Engineer: The target is a nonstructural protein, possibly one domain of it: MSNQVLVSIFDHAVGVYTPAMCVPAESVAIRSFQSEIRRVDPDNLLHTNKEDFTLYRVGEFDLDTGSVITNDPRVLIHGRDVMHVVFPAPDKSGSYGGTTAD

The starting antibody Fv is: VH: QVQLVQSGAEVKKPGASVKVSCKAFGYTFTFYLIHWVRQAPGQGLEWVGWINPLFGNTNYAQKFQGRVTMTRDTSISTAYMELSRLRSDDTAVYYCARGGFFMSAFDIWGQGTMVTVSS VL: DIQMTQSPSSVSASVGDRVTIACRASESVRYFFNWYQQRPGKAPQLLIYAATRLRSGVPSRFSGSGSGTDFTLTINSLQPEDFATYYCQQDGSTPPTFGGGTKLEIK

The predicted pose of the binder on its target:
Amino acid sequence: MSNQVLVSIFDHAVGVYTPAMCVPAESVAIRSFQSEIRRVDPDNLLHTNKEDFTLYRVGEFDLDTGSVITNDPRVLIHGRDVMHVVFPAPDKSGSYGGTTAD
Amino acid sequence: QVQLVQSGAEVKKPGASVKVSCKAFGYTFTFYLIHWVRQAPGQGLEWVGWINPLFGNTNYAQKFQGRVTMTRDTSISTAYMELSRLRSDDTAVYYCARGGFFMSAFDIWGQGTMVTVSS
Amino acid sequence: DIQMTQSPSSVSASVGDRVTIACRASESVRYFFNWYQQRPGKAPQLLIYAATRLRSGVPSRFSGSGSGTDFTLTINSLQPEDFATYYCQQDGSTPPTFGGGTKLEIK
């Protein structure tokens, strides 16, 4: 409960990890990664090239001591496994429906 | 239209605090980090820190640790930066900027807030 | 902290000229590297991200090259709106750090 989770994204196309981020839980990192992959933007590499990226847990950080505890990188989710949700354009009522698309 | 709109200019005395606001429009506020970057007159850019609006956690540059506090109010899509124990070399334009959680440059910037610290 | 050394600190050029701006990181930042343009009195604006990728809407006369420690911004056929200050920035290590800037002035 006092530890943060350290996560990083591995870019398979270049063979490097992104700078690590502290998050309160693995589920936070997974949700954020999925959200970035789903965000439609031609300048968003996570969206345009999702097959190149994998989210890893790489350790934890103790908020009380400042200690870093590493682990062998463990896959949380692959970018290819994030389901693409296609939202229809909003109509006058502002309704949205999510669909899974490839 | 995607934009970040900041509060107006501030004039402060040494030893005071300042709190700058940054309101997000046109995108989901909790999906991006908000960074704060300052620029002294005629000088370059200096990173102050970031806040994750979803959870409220922060990361500050070491030079500001203990003097800066970043907060947010997700109900109004607004981030705040408070800098305490001001001194004359804190005189700068303070920018908020949007960045992705994992991979993104600062793609949207606020217009800047001039903070002047003078006796 | 990774130090970003930008050169030259200023350059004078004419409309239609080609200008090259260099930036060197004190250690490898891989492709975690960006270029910004700042017009007088305005906030910086992103030009190039991931070292070489041109942001949507940025004119094709701008290009970025390099990886690791040595990076270059090239502006072909300068236009009047290109006279501004340019900053490099690394986001491969915390804290993200900026170069000292290059002021591009009308000759």
């Amino acid at each position: 409960m006092s530890n943060q989770v350290l996560v990083s994204i591995f870019d398979h196309a270049v063979g490097v990890y992104t700078p690590a981020m502290c998050v309160p839980a693995e589920s936070v990192a997974i949700r954020s990664f999925q959200s970035e992959i789903r965000r439609v933007d031609p300048d968003n590499l996570l969206h345009t090239n999702k097959e190149d990226f994998t989210l890893y847990r790489v350790g934890e950080f103790d908020l009380d001591t400042g200690s870093v505890i590493t682990n062998d990188p463990r896959v949380l989710i692959h970018g290819r496994d994030v389901m693409h949700v296609v939202f229809p354009a909003p109509d006058k009522s502002g309704s949205y429906g999510g669909t899974t698309a490839d | 239209q995607v934009q970040l709109v900041q509060s107006g200019a501030e004039v402060k005395k040494p030893g005071a605090s300042v709190k700058v606001s940054c309101k997000a429009f046109g995108y989901t506020f909790t999906f991006y980090l908000i960074h704060w970057v300052r620029q002294a007159p005629g000088q370059g850019l200096e990173w102050v820190g970031w806040i994750n609006p979803l959870f409220g956690n922060t990361n500050y540059a070491q030079k500001f640790q203990g003097r800066v506090t970043m907060t947010r109010d997700t109900s109004i899509s607004t981030a705040y930066m408070e800098l305490s124990r001001l001194r004359s070399d804190d005189t700068a334009v303070y920018y908020c900027a949007r960045g992705g959680f994992f991979m993104s440059a600062f793609d949207i910037w606020g217009q800047g807030t001039m903070v002047t610290v003078s006796s | 902290d990774i130090q970003m050394t930008q050169s030259p600190s200023s350059v004078s050029a004419s409309v239609g000229d080609r200008v090259t701006i260099a930036c060197r990181a004190s250690e490898s930042v891989r492709y975690f590297f960006n270029w910004y343009q700042q017009r007088p009195g305005k906030a910086p604006q992103l030009l190039i991200y991931a070292a070489t990728r041109l942001r949507s809407g940025v004119p094709s006369r701008f290009s970025g090259s390099g990886s690791g420690t040595d990076f270059t911004l090239t502006i072909n056929s300068l236009q009047p709106e290109d006279f501004a200050t340019y900053y490099c920035q690394q986001d491969g290590s915390t804290p993200p750090t900026f170069g000292g800037g290059t002021k591009l002035e009308i000759k």

How does it sit?

Analyst: All structures and outcomes here are computed predictions, not measurements. H: and L: mark the heavy and light chains, numbered sequentially; unprefixed residues are the target's. In CDR-H3, H:Phe102 nestles among Ile9, Phe33, Leu46 and Leu55, while H:Met103 meets Thr18 and Phe53. Light-chain aromatics cover Val16 and reach Asp43.

Engineer: The first round changes L:Tyr31 to Lys, L:Phe32 to Ser and L:Arg53 to Leu. The tyrosine hydrogen-bonds to Asp11, both rings touch Val16, and the arginine lies against Leu45. Would you agree this variant binds better?

Analyst: No, it is predicted to bind worse, and its placement is uncertain. Stripping two rings from a hydrophobic patch may be responsible, but the substitutions aren't separated.

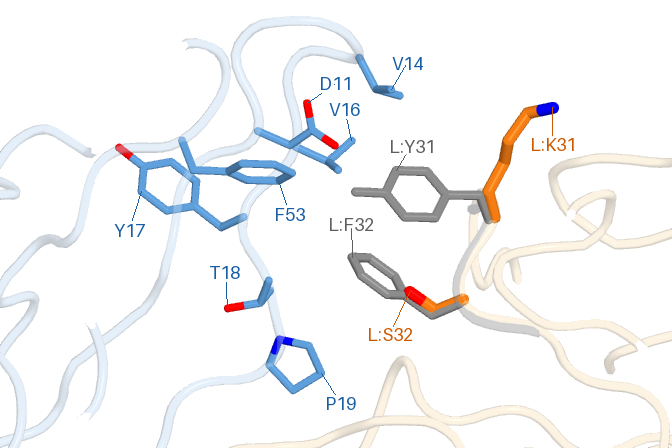
L:Tyr31 to Lys and L:Phe32 to Ser, overlaid on the earlier pose near Asp11 and Val16, with old side chains gray, new ones orange and target residues blue. The close-ups each come from a single predicted structure, whose polar contacts are dashed; the description keeps to bonds found in a majority of the models.

Engineer: H:Phe55 rests on Pro24 and Val28. Does H:Phe55 to Leu make a tighter or looser binder?

Analyst: Looser, by prediction. No reliable pose emerges; leucine may cover that surface less fully.

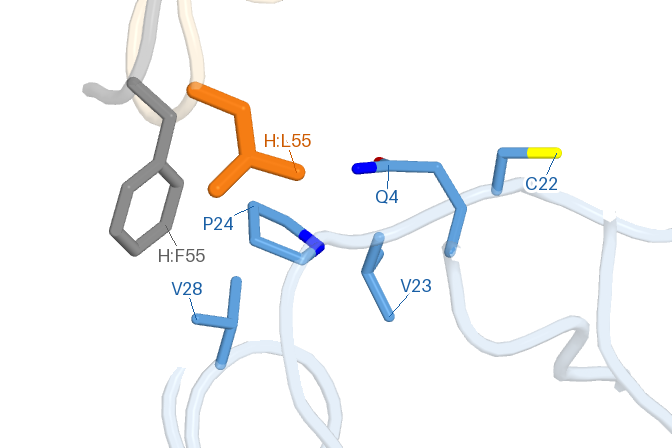
H:Phe55 to Leu, overlaid on the earlier pose near Pro24 and Val28.

Engineer: H:Leu54 has no steady contact. Is complex formation favored or disfavored by H:Leu54 to Glu?

Analyst: Favored in the model, so this becomes the running best. The glutamate grazes Arg31, suggesting charge attraction, and H:Phe101 gains contact with Met21.

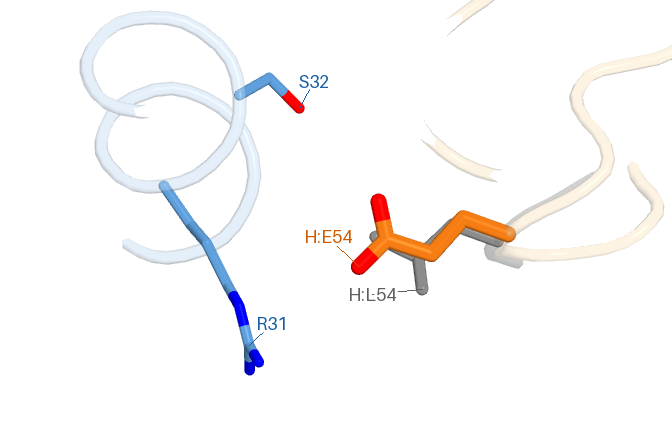
H:Leu54 to Glu beside Arg31 and Ser32.

Engineer: Take H:Phe101 to Met, L:Tyr31 to Leu and L:Asp91 to Tyr. The phenylalanine touches Met21, Val23 and Ser32, the tyrosine bonds to Asp11, and the aspartate brushes Pro19. Is the hold reduced?

Analyst: Yes, the predicted hold weakens. The geometry is uncertain, though leucine cannot supply tyrosine's hydrogen bond, which may contribute.

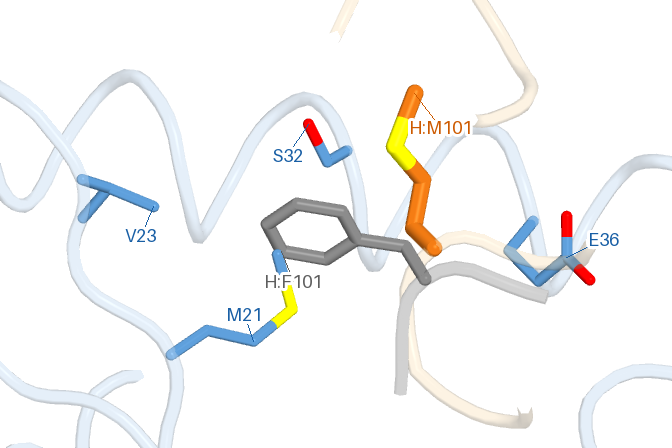
H:Phe101 to Met near Met21, Val23 and Ser32.

Engineer: H:Phe31 leans on Ser35. True or false: H:Phe31 to Asp costs binding.

Analyst: False; predicted binding improves, and the substitution is kept. Aspartate hydrogen-bonds to Ser35, probably suiting this polar spot better than a ring, and H:Glu54 settles against Arg31.

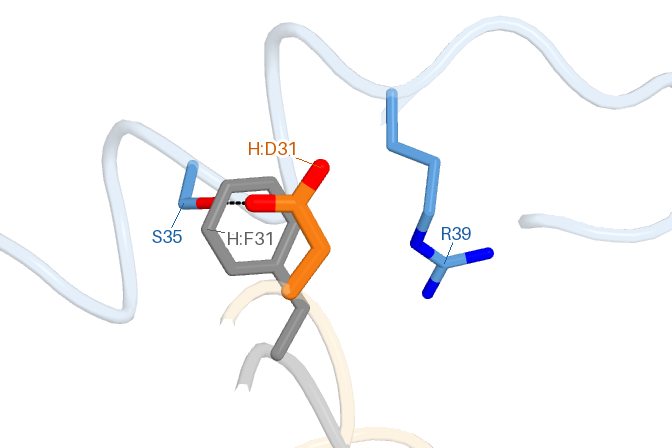
H:Phe31 to Asp beside Ser35 and Arg39.

Engineer: H:Glu54 now forms a salt bridge with Arg31. Is the effect of H:Glu54 to Trp positive, negative or null?

Analyst: About null for predicted affinity, so glutamate stays. Tryptophan lies against Arg31, perhaps making up for the lost salt bridge.

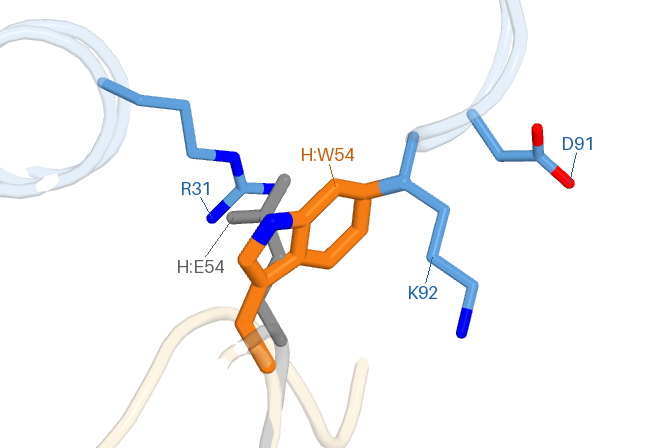
H:Glu54 to Trp beside Arg31.

Engineer: Next come H:Asn57 to Leu, H:Met103 to His and L:Gly92 to Val. The methionine contacts Leu46 and Phe53; the asparagine skims Cys22 and Pro24, the glycine Pro19. I claim this beats the running best. Agree?

Analyst: Disagree; it is predicted to bind far worse, with no dependable pose. Polar histidine may suit that hydrophobic site poorly, though either other substitution could contribute.

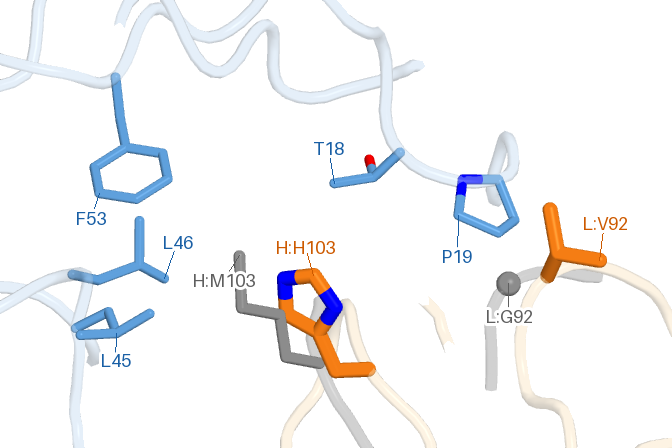
H:Met103 to His and L:Gly92 to Val near Pro19, Leu46 and Phe53.

Engineer: Consider H:Phe101 to Met alone. The phenylalanine touches Met21, Val23 and Ser32, with a backbone hydrogen bond to Glu36. Tighter or looser?

Analyst: Looser, as modelled. Methionine only just reaches Met21, while H:Trp50 loses its packing against Met21 and H:Glu54 against Arg31. The ring may support its neighbors.

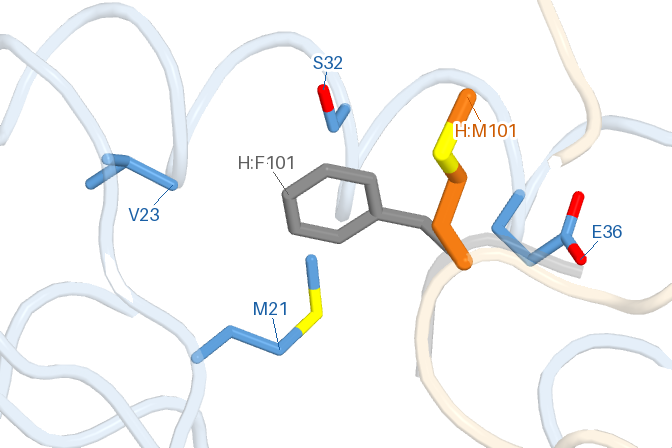
H:Phe101 to Met near Met21, Ser32 and Glu36.

Engineer: Framework residue L:Tyr49 touches Asp43 and hydrogen-bonds to it. Does L:Tyr49 to Trp favor or disfavor the complex?

Analyst: It strongly disfavors it, by prediction. The pose is unresolved, but losing the hydroxyl while adding bulk plausibly spoils the fit.

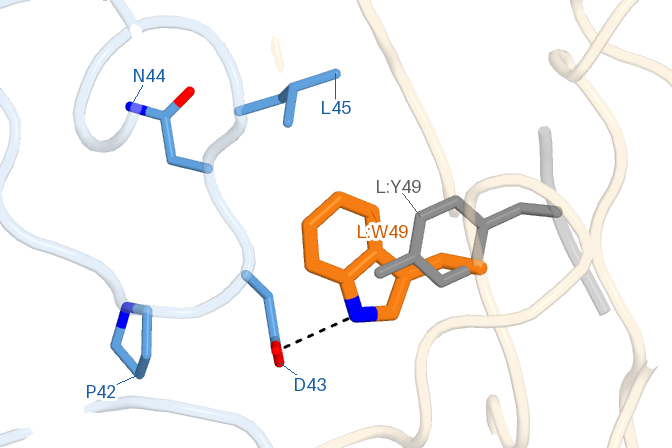
L:Tyr49 to Trp near Asp43 and Leu45.

Engineer: Back to the ring on Met21, Val23 and Ser32: does H:Phe101 to Val reduce the hold?

Analyst: Yes, the computed hold is reduced. Valine keeps only Met21, H:Trp50 and H:Glu54 again lose packing, and H:Phe102 trades Leu55 for Leu46. Valine seems unable to replace the ring's support.

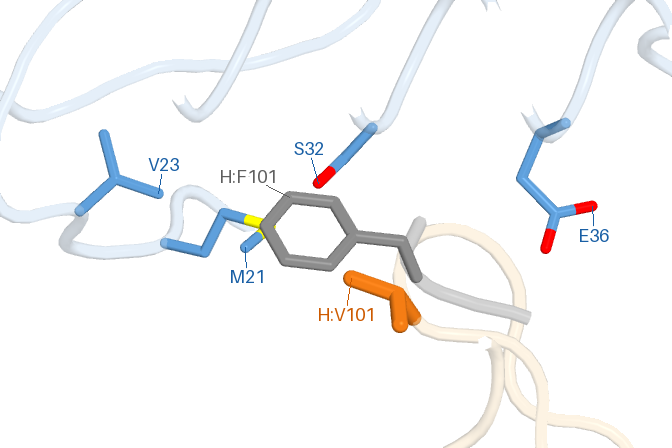
H:Phe101 to Val near Met21, Val23 and Ser32.

Engineer: L:Arg30 lies against Val16. True or false: L:Arg30 to Ser sacrifices some binding.

Analyst: False; it gains predicted binding and joins the running best. Serine merely brushes Val14 and Val16, so the contacts don't explain the gain.

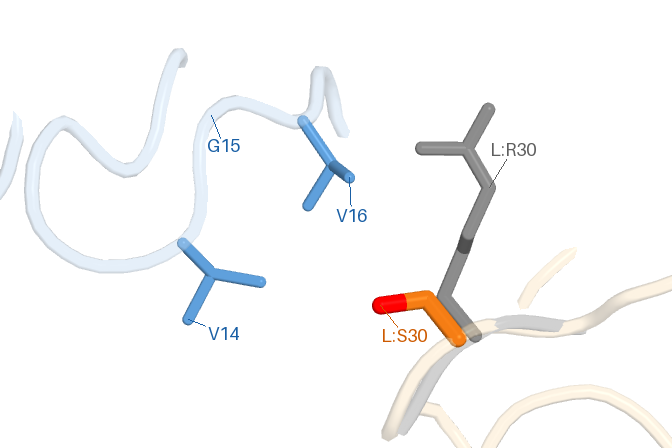
L:Arg30 to Ser beside Val14 and Val16.

Engineer: This round combines H:Tyr32 to Asn, H:Phe102 to Trp and L:Thr94 to Asp. The tyrosine hydrogen-bonds to Arg39, the phenylalanine contacts Ile9, Ser32, Phe33 and Leu55, and the threonine grazes Pro19. Positive, negative or null?

Analyst: Strongly negative for predicted affinity. Tryptophan reaches more residues and hydrogen-bonds to Ser32, but H:Asn32 and L:Asp94 make no lasting contact, and H:Phe101 loses Glu36. Releasing Arg39 or crowding the pocket might outweigh the gains.

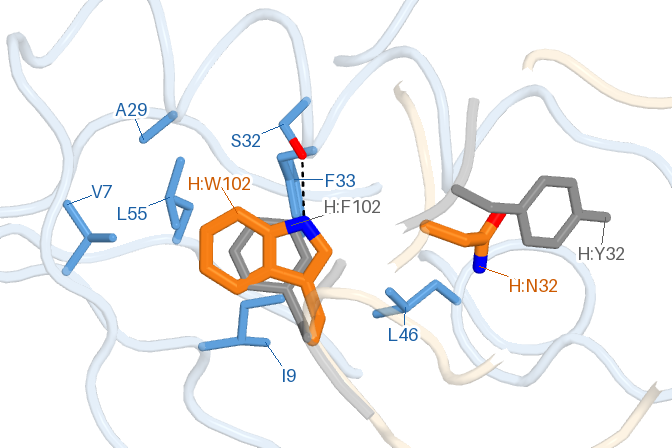
H:Phe102 to Trp and H:Tyr32 to Asn, with Ile9, Ser32 and Phe33.

Engineer: H:Glu54 to Asp shortens the side chain paired with Arg31. Would you agree it binds better?

Analyst: No, predicted binding is about equal, and glutamate stays. Aspartate keeps the salt bridge, so either length apparently serves.

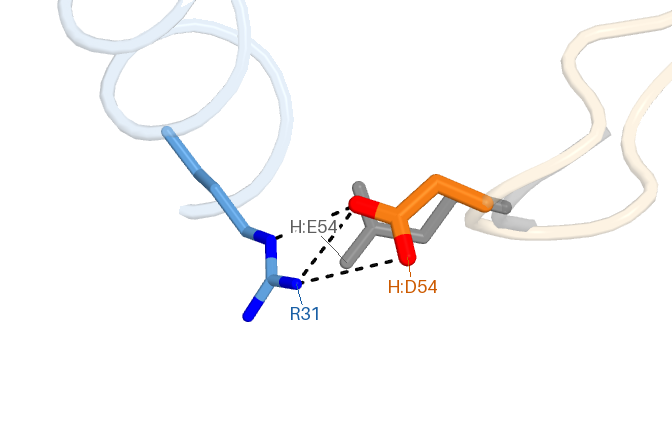
H:Glu54 to Asp beside Arg31.

Engineer: H:Phe55 now rests on Val28 and Arg31. Is H:Phe55 to Leu tighter or looser than this running best?

Analyst: Far looser, the model predicts. Leucine only skims Pro24 and Val28, while H:Phe101 loses packing against Glu36 and H:Met103 against Leu46, suggesting the disturbance spreads into CDR-H3.

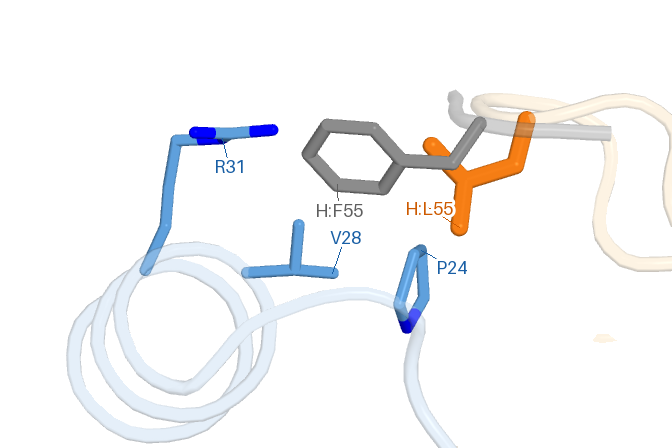
H:Phe55 to Leu near Pro24, Val28 and Arg31.

Engineer: Now combine H:Tyr32 to Phe, H:Phe55 to Leu and H:Phe101 to Lys. The tyrosine bonds to Arg39, H:Phe55 touches Val28 and Arg31, and H:Phe101 meets Ser32 and Glu36. Is the complex favored or disfavored?

Analyst: Favored in the prediction, and all three are kept. H:Phe32 lies against Arg39 without the hydrogen bond, H:Leu55 sits on Pro24, and H:Lys101 grazes Met21 and Ser32. H:Met103 gains Leu45 and L:Phe32 gains Pro19, while H:Asp31 loses its Ser35 bond and H:Phe102 loses Leu55. The interface may resettle to accommodate a leucine that hurts alone, but no single substitution can be credited.

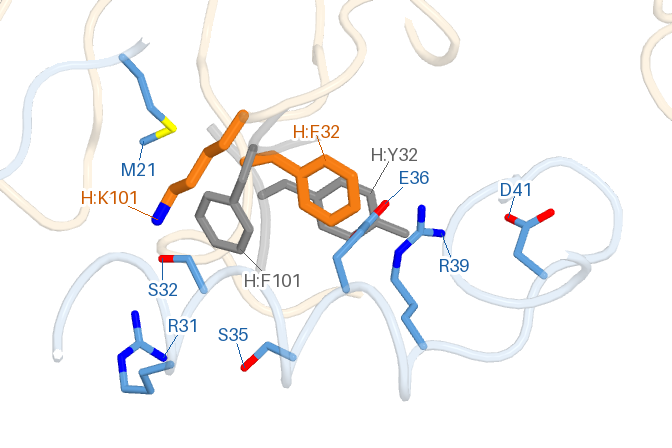
H:Phe101 to Lys and H:Tyr32 to Phe near Met21, Ser32 and Arg39.

Engineer: Which design is best overall?

Analyst: The one carrying H:Asp31, H:Phe32, H:Glu54, H:Leu55, H:Lys101 and L:Ser30. Its interface is confidently modelled, and it is predicted to bind far better than the start: VH: QVQLVQSGAEVKKPGASVKVSCKAFGYTFTDFLIHWVRQAPGQGLEWVGWINPELGNTNYAQKFQGRVTMTRDTSISTAYMELSRLRSDDTAVYYCARGGKFMSAFDIWGQGTMVTVSS VL: DIQMTQSPSSVSASVGDRVTIACRASESVSYFFNWYQQRPGKAPQLLIYAATRLRSGVPSRFSGSGSGTDFTLTINSLQPEDFATYYCQQDGSTPPTFGGGTKLEIK

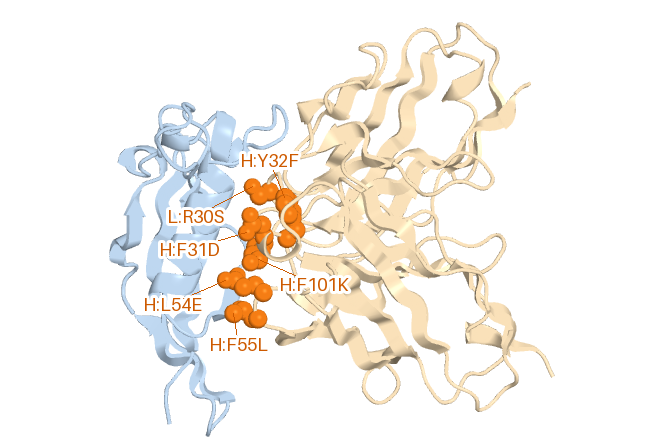
The final complex, with the target pale blue, the binder pale orange and side chains differing from the start as orange spheres.

Engineer: What does this target want from a binder?

Analyst: The predictions favor a hydrophobic center, with H:Phe102 against Ile9, Met21 and Phe33, and H:Met103 against Leu45, Leu46 and Phe53. Aromatics surround it: L:Tyr31 bonding to Asp11, L:Tyr49 to Asp43, L:Phe32 over Val16 and H:Phe32 against Arg39. Of these positions, only L:Tyr49 is varied alone.

At the edges, they favor an acid or tryptophan at H:54 facing Arg31, aspartate at H:31 and serine at L:30. They argue against tryptophan at L:49, methionine or valine at H:101, and combinations that strip the light-chain rings or alter the center. Keep phenylalanine at H:55 unless leucine comes together with H:Phe32 and H:Lys101.